Designing a minibinder against YeiP

A glutamine set among acidic residues is the landmark of this site on YeiP, an elongation factor P-like protein from Gammaproteobacteria. Beside it lies a broad nonpolar surface built from helices and strands. All structures and binding outcomes here come from computation, and none has been measured.

The target sequence: MCFADVRTGLKVEERFKGDDILDTITLTRRSVTFSYVDGDEYIFMDDEDYTPYIFKKDQIEDELLFIPEGGIPGMQVLTMDSAVLALELPQTVDLDIVDTTPGIKGASASARTKPATLTTGLVIQVPEYLSSGERIRIHVAERRYMGRAD

The starting minibinder, 68 residues long: GPEEEDDARLRAQVREIEKLEEPADQYRAMKRLARRLSERQLERLAEMLAEESPMLFVIFLVVLRKLQ

Co-folded model of the target and the binder:
Amino acid sequence: MCFADVRTGLKVEERFKGDDILDTITLTRRSVTFSYVDGDEYIFMDDEDYTPYIFKKDQIEDELLFIPEGGIPGMQVLTMDSAVLALELPQTVDLDIVDTTPGIKGASASARTKPATLTTGLVIQVPEYLSSGERIRIHVAERRYMGRAD
Amino acid sequence: GPEEEDDARLRAQVREIEKLEEPADQYRAMKRLARRLSERQLERLAEMLAEESPMLFVIFLVVLRKLQ
């Protein structure tokens, strides 16, 4: 099992708080919308000034599991001194189930789960009562079903 | 000993990340590395980066904030 402890992150930041290099680096977040794909490059446009931010597929392959054709709301690009660093996703996303076993009537009382494949190819565990075609809300960091989407 | 072997493996991983040309690649690699490390190993990595690779150290700190 691999994890980063929240206390470890805070402890490290505290030890190096005020480091000279940290004072000289500008981290900027910009809201973006997915625009198009060109080969293996994914282009996101700044929501205000239309600056293009370009990622190669392999730089954002984990994020792409949550971004259907047409994009999702709430994305941001993180830059470090003008260099593109990361694509940041919202905490939750809504995606459609494209394949799972048929829903089981009366299964709402059960804690049992089954795998479901979403439109992006992401596979997560969902309650047994859900069927293909349903839109669901997912916690991105945990890859966890949160409920039916509104 | 085992701690020296852990440090050597960690340093080798840092060298591989340093070879990556784009900051977005370094960020992704650092995130994947940090997810696999124990608390002690994360503290060791922070120490190595602070001394040896200032830019990658900043990327590491950004990664740690996102893992919270």
């Amino acid at each position: 099992m691999c994890f980063a402890d929240v206390r470890t992150g805070l402890k490290v930041e505290e030890r190096f708080k005020g480091d000279d290099i940290l004072d000289t680096i500008t981290l900027t977040r910009r809201s973006v919308t997915f625009s198009y794909v060109d080969g293996d490059e994914y282009i996101f446009m700044d929501d205000e000034d239309y600056t293009p931010y370009i990622f190669k597929k392999d730089q954002i392959e984990d994020e792409l599991l949550f971004i259907p054709e047409g994009g999702i709301p709430g994305m941001q690009v993180l830059t470090m001194d003008s260099a593109v660093l990361a694509l940041e996703l919202p905490q939750t996303v809504d995606l459609d189930i494209v394949d799972t076993t048929p829903g089981i009537k009366g299964a709402s009382a059960s804690a049992r789960t089954k795998p479901a494949t979403l439109t992006t190819g992401l596979v997560i565990q969902v309650p047994e009562y859900l069927s293909s075609g349903e839109r669901i809300r997912i916690h991105v960091a945990e890859r966890r079903y949160m409920g039916r989407a509104d | 000993g085992p701690e020296e072997e852990d440090d050597a493996r960690l340093r080798a991983q840092v060298r591989e990340i340093e070879k990556l040309e784009e900051p977005a690649d370094q960020y992704r690699a650092m995130k994947r590395l940090a997810r696999r490390l124990s608390e002690r190993q994360l503290e060791r990595l922070a120490e190595m980066l602070a001394e040896e690779s200032p830019m990658l150290f900043v990327i590491f700190l950004v990664v740690l904030r996102k893992l919270q």

The glutamine is target Q59. Binder helix 2 lies against it and offers basic side chains to target E61, D62 and E63. Helix 3 meets target V12, R15 and F16, while helix 4 covers nonpolar target residues including I21, I25 and M80. Each step makes substitutions in the running best, initially the starting design.

Step 1. Assuming the binder acquires E22->Y/V58->F, the complex is predicted to be less stable. In a binder loop, E22 forms a salt bridge with target K56 and a hydrogen bond to Q59, and tyrosine keeps neither. On helix 4, F58 adds target L22 and L27 to the valine's contacts with I25 and M80. The lost polar bonds may outweigh this gain, or the ring may crowd the site.

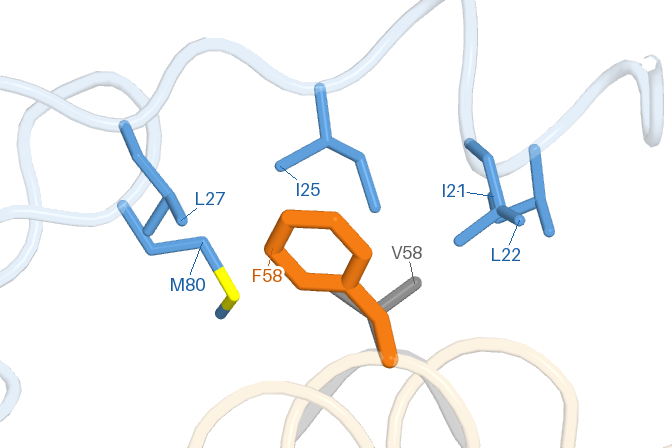
V58->F, with the old side chain gray, the new one orange, and target I21, L22, I25, L27 and M80 blue. Only one of the repeated predictions is pictured each time, with dashes for its possible hydrogen bonds; the text goes by what most predictions agree on, which may be fewer bonds.

Step 2. If P23->I/Q68->K is tested, it is expected to come out behind the running best. Isoleucine on helix 2 settles against target L85, which proline only grazes, while the terminal lysine gives up faint contact with target G9 and L10. Binder A24 leaves target Q59 and binder R28 loses its salt bridge, suggesting that helix 2 sits less well.

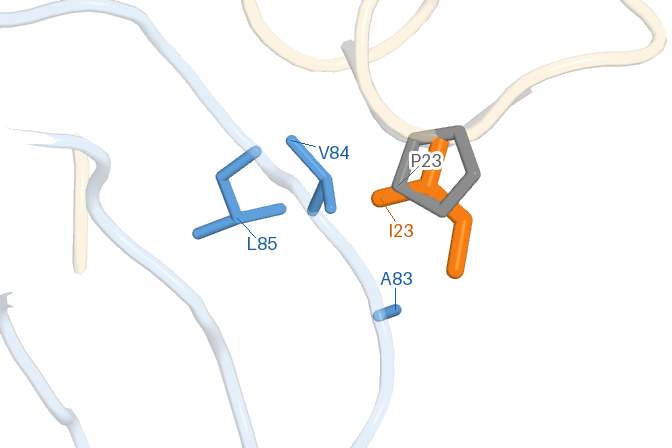
P23->I beside target A83, V84 and L85.

Step 3. On this prediction, A24->E/D25->N would make binding far weaker. Both original helix 2 residues rest against target Q59, and D25 also hydrogen-bonds to it. The variant cannot be placed reliably, so its contacts are unknown. A larger, charged residue at position 24 may fit poorly so near the target's acidic patch.

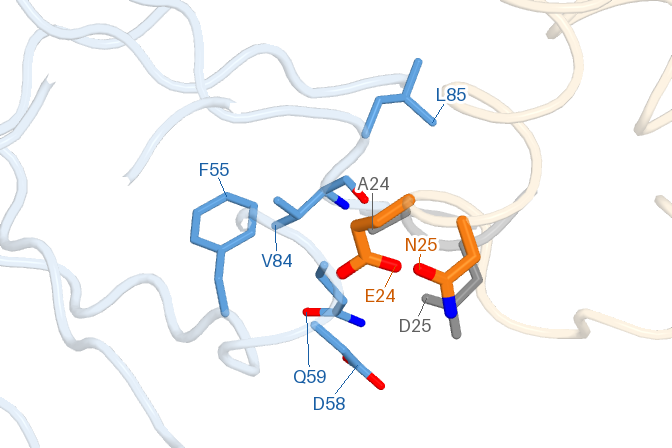
A24->E/D25->N with target F55, D58, Q59, V84 and L85.

Step 4. With D25->E/L67->M in the binder, the modelled complex will be less stable. Glutamate keeps the charge but is one carbon longer, and it loses the aspartate's hold on target Q59. The bridge from binder E22 to target K56 also goes. M67 on helix 4 merely brushes target V6, probably too little to compensate.

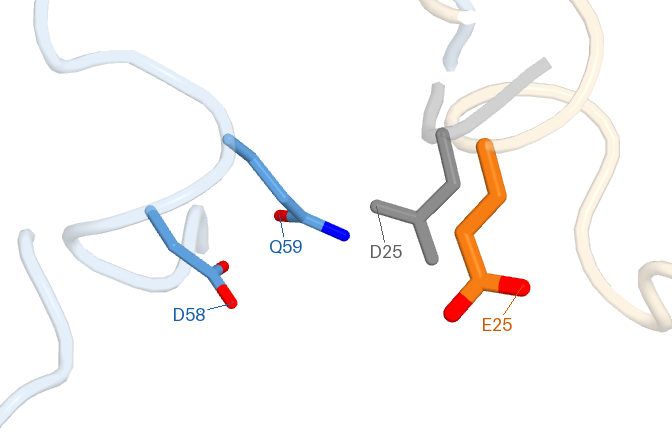
D25->E near target D58 and Q59.

Step 5. If Y27->F/L61->A is tested, the prediction puts it level with the running best. Phenylalanine on helix 2 retains the contacts with target L85 and A86, so the hydroxyl seems dispensable. Alanine on helix 4 gives up the leucine's contact with target L22 at no evident cost, although the two effects could cancel. Neither is kept.

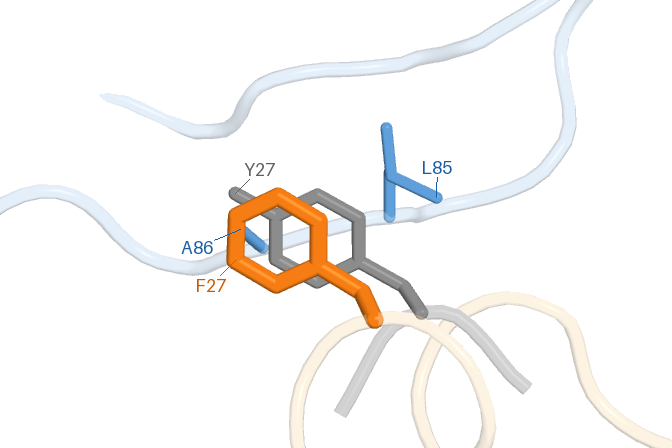
Y27->F beside target L85 and A86.

Step 6. On this prediction, Y27->W/R36->A/E39->M/I59->V would weaken binding. Tryptophan extends to target L78, M39 on helix 3 finds target F3, and position 36 has no stable partner either way. However, the shorter V59 on helix 4 keeps target M80 but loses L85, and binder R28 loses its bridge to target E61. These losses may outweigh the new packing.

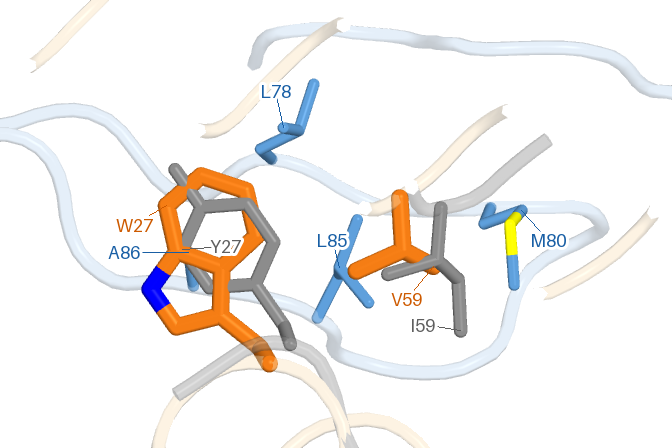
Y27->W/I59->V with target L78, M80, L85 and A86.

Step 7. Assuming the binder acquires A46->K/E47->Y, the complex is expected to be less stable. On helix 3, position 46 trades target V12 for F16, and tyrosine abandons the salt bridge to target R15 without finding another partner. The binder also shifts. Removing an acid and adding a base plausibly suits the neighborhood of an arginine poorly.

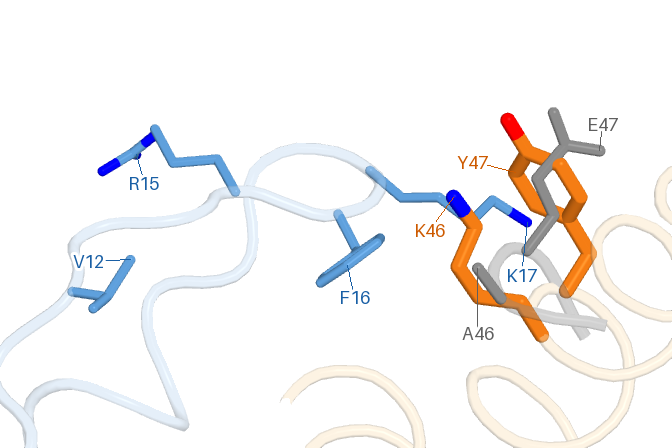
A46->K/E47->Y with target V12, R15, F16 and K17.

Step 8. If tested, D25->R/R28->Q/P54->G/M55->I is predicted to trail the running best. R25 turns a like-charge pairing with target D58 into a salt bridge, but Q28 gives up the bridge to target E61, hydrogen-bonding instead to E63 and the Q59 backbone. On helix 4, glycine nearly loses target I21, while I55 retains target M80. One attractive charge pair evidently does not carry the whole set.

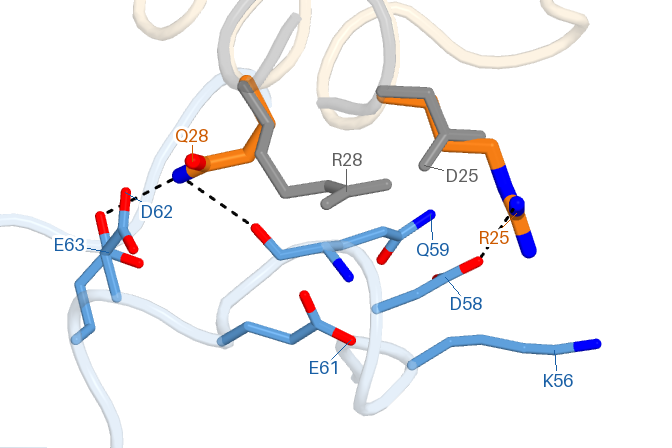
D25->R/R28->Q among target K56, D58, Q59, E61, D62 and E63.

Step 9. On this prediction, A24->E/R28->E/R35->Y/R36->K would make binding much weaker. No dependable arrangement of the complex emerges. Originally, binder A24 and R28 both lie against target Q59, and R28 bridges to target E61, whereas R35 and R36 make little contact. Repulsion between the new glutamates and the acidic patch is a reasonable inference.

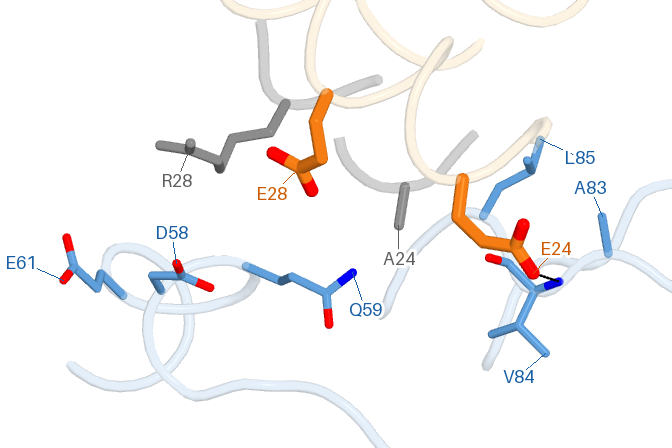
A24->E/R28->E with target D58, Q59, E61 and L85.

Step 10. Given E22->R/R36->K, the computed complex will be less stable. Arginine cannot replace the glutamate's salt bridge to the positive target K56, and it only skims Q59, where there was a hydrogen bond. Position 36 stays out of steady contact, making the charge reversal the likelier cause.

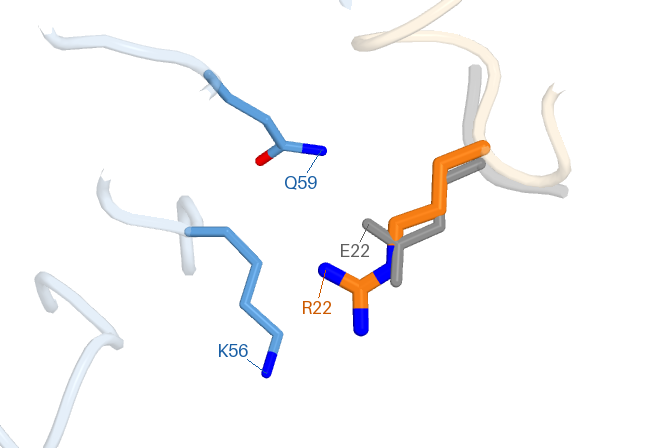
E22->R near target K56 and Q59.

Step 11. If P23->Q/R35->Y is tested, it is expected to fall behind the running best. Like proline, Q23 only lightly touches target A83, V84 and L85. Y35 exchanges a faint contact with target D62 for packing against M1. Binder E22 and R28 both lose salt bridges, so the cost may arise away from the substituted positions.

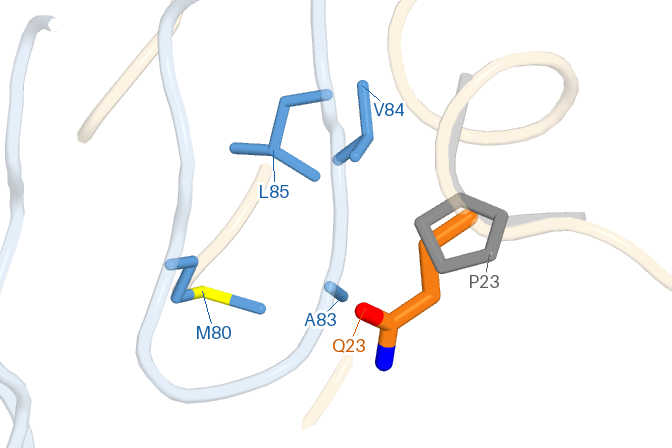
P23->Q beside target M80, A83, V84 and L85.

Step 12. On this prediction, R28->D/F57->Y would make binding weaker. Aspartate still touches target Q59 but loses the arginine's bonds to E61 and the D58 backbone, and it brings negative charge to an acidic surface. On helix 4, Y57 leaves target F16 to hydrogen-bond with D19, and binder A50 loses target F16 too. Either change could be responsible.

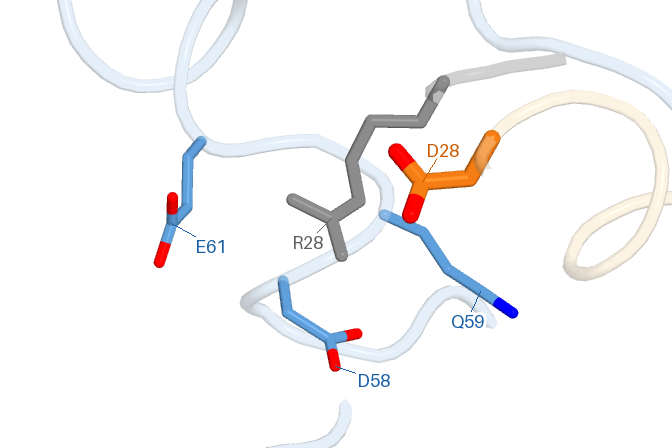
R28->D with target D58, Q59 and E61.

Step 13. Assuming the binder acquires Y27->L/A50->H, the complex is predicted to be more stable. On helix 3, alanine touches only target F16, whereas histidine also reaches I21 and hydrogen-bonds to D19. A ring with polar atoms seems well suited to this mixed surface. The new leucine keeps target L85 but releases A86, and binder K31 gains a bridge to target D62. Neither substitution is tried alone, and both enter the new running best.

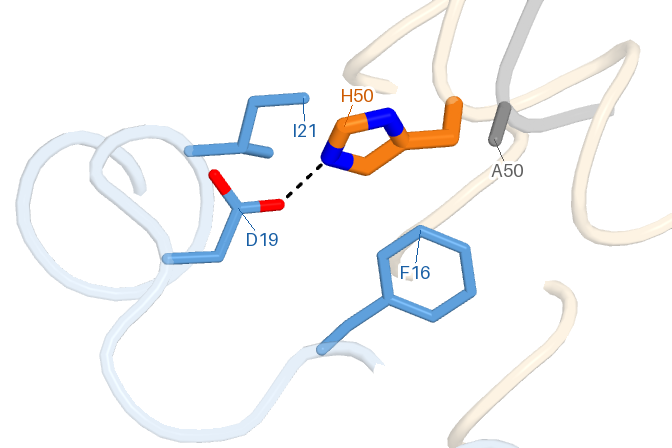
A50->H with target F16, D19 and I21.

Step 14. If E43->A/I59->Y is tested, the prediction places it far behind the running best. Alanine removes a salt bridge from helix 3 to target K11. Tyrosine touches target M80 and L85 just as isoleucine does, yet binder A24, R28 and K31 each lose a contact. The larger ring may disturb the seating of helix 2.

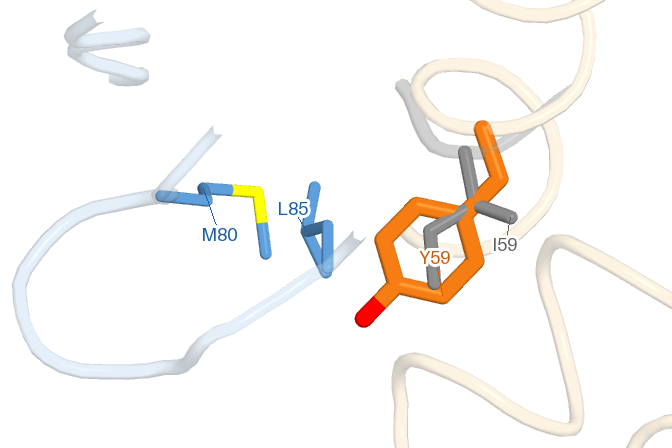
I59->Y beside target M80 and L85.

Step 15. On this prediction, P54->T/M55->P/F57->L/K66->M would make binding stronger. Along helix 4, T54 adds target I25 to I21, and L57 adds target L22 to F16. P55 keeps target I25 but releases M80, while M66 trades a salt bridge with target E88 for glancing contacts. A closer nonpolar fit may explain the gain, and all four are carried forward. Binder E43 also loses its bridge here, hinting that tyrosine is the greater problem in step 14.

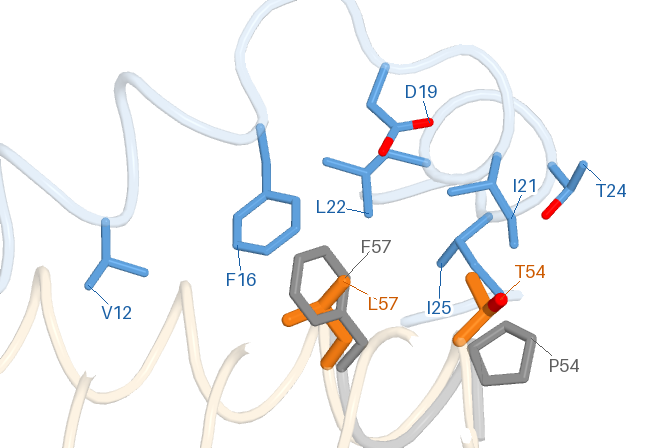
P54->T/F57->L with target F16, D19, I21, L22 and I25.

Step 16. Should the binder acquire P23->M/A24->F/I59->W/Q68->H, the modelled complex will be far less stable. M23 moves from target M80 and A83 to L85, F24 adds target F55, W59 retains target M80 and L85, and H68 nearly loses target V6. The binder shifts, and its E22 and D25 lose their hydrogen bonds to target Q59. The added bulk probably exceeds the room available.

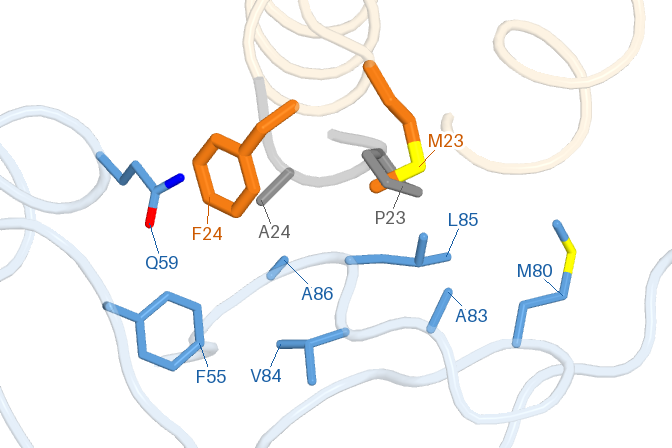
P23->M/A24->F with target F55, Q59, M80, A83 and L85.

Step 17. If D25->S/R32->K is tested, it is expected to come out behind the running best. Serine avoids the like charge of target D58 and keeps a hydrogen bond to Q59, but no longer packs against it. Further along helix 2, lysine loses the arginine's salt bridge to target E61. Relieving the repulsion apparently does not repay these losses.

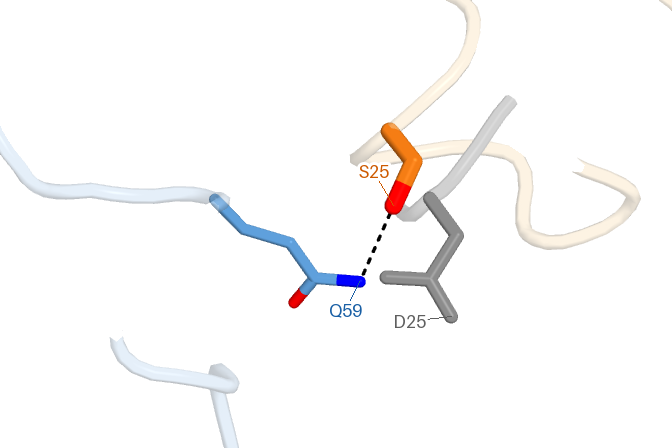
D25->S beside target Q59.

Step 18. On this prediction, E39->Q/A46->M/L61->Y/L64->Q would leave binding about the same. On helix 3, positions 39 and 46 release target T8 and F16. On helix 4, position 61 releases target E13 and F16, and position 64 releases G9 and V12. The binder shifts, and the contacts do not explain why so much loss costs so little. The running best is unchanged.

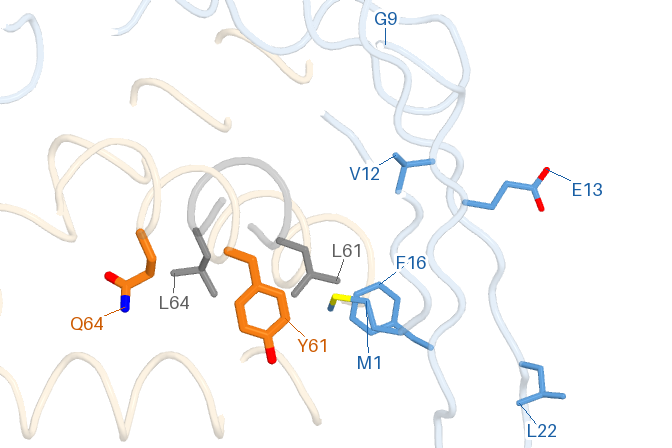
L61->Y/L64->Q with target G9, V12, E13, F16 and L22.

The best design overall combines Y27->L/A50->H from step 13 with P54->T/M55->P/F57->L/K66->M from step 15. It is predicted to bind far better than the starting design, and its interface is modelled with confidence.

Its sequence: GPEEEDDARLRAQVREIEKLEEPADQLRAMKRLARRLSERQLERLAEMLHEESTPLLVIFLVVLRMLQ

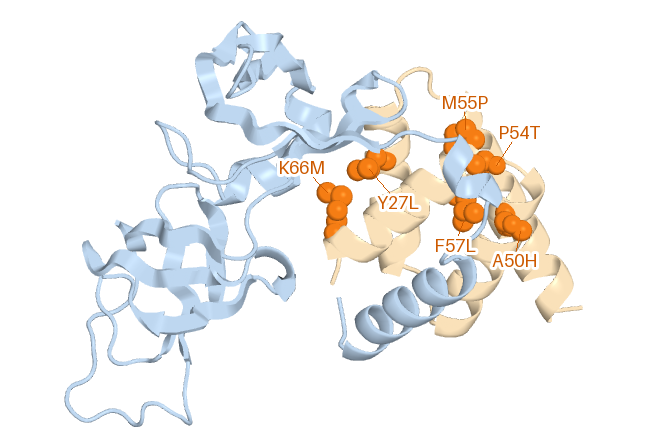
The whole final complex, with the target pale blue, the binder pale orange, and side chains that differ from the start as orange spheres.

What does this target want from a binder? Since substitutions always come in groups, preferences at single positions are inferences. Around target Q59, the predictions favor compact binder residues, P23 and A24, flanked by the hydrogen-bonding E22 and D25. They also favor basic side chains at binder positions 28, 31 and 32 facing target D58, E61, D62 and E63, and an acid at position 47 facing target R15.

Across the nonpolar surface, the predictions favor moderate size: binder L27, V58 and I59 against the target strands, and T54, P55 and L57 against the region from target F16 to I25. At its edge, binder H50 supplies both a ring for target F16 and a hydrogen bond for target D19. Binder positions 61 and 64 appear more tolerant. The changes to avoid are acids at binder positions 24 and 28, charge reversal at 22, and large aromatic rings at 24 and 59, especially where extra packing comes at the expense of the polar contacts around target Q59.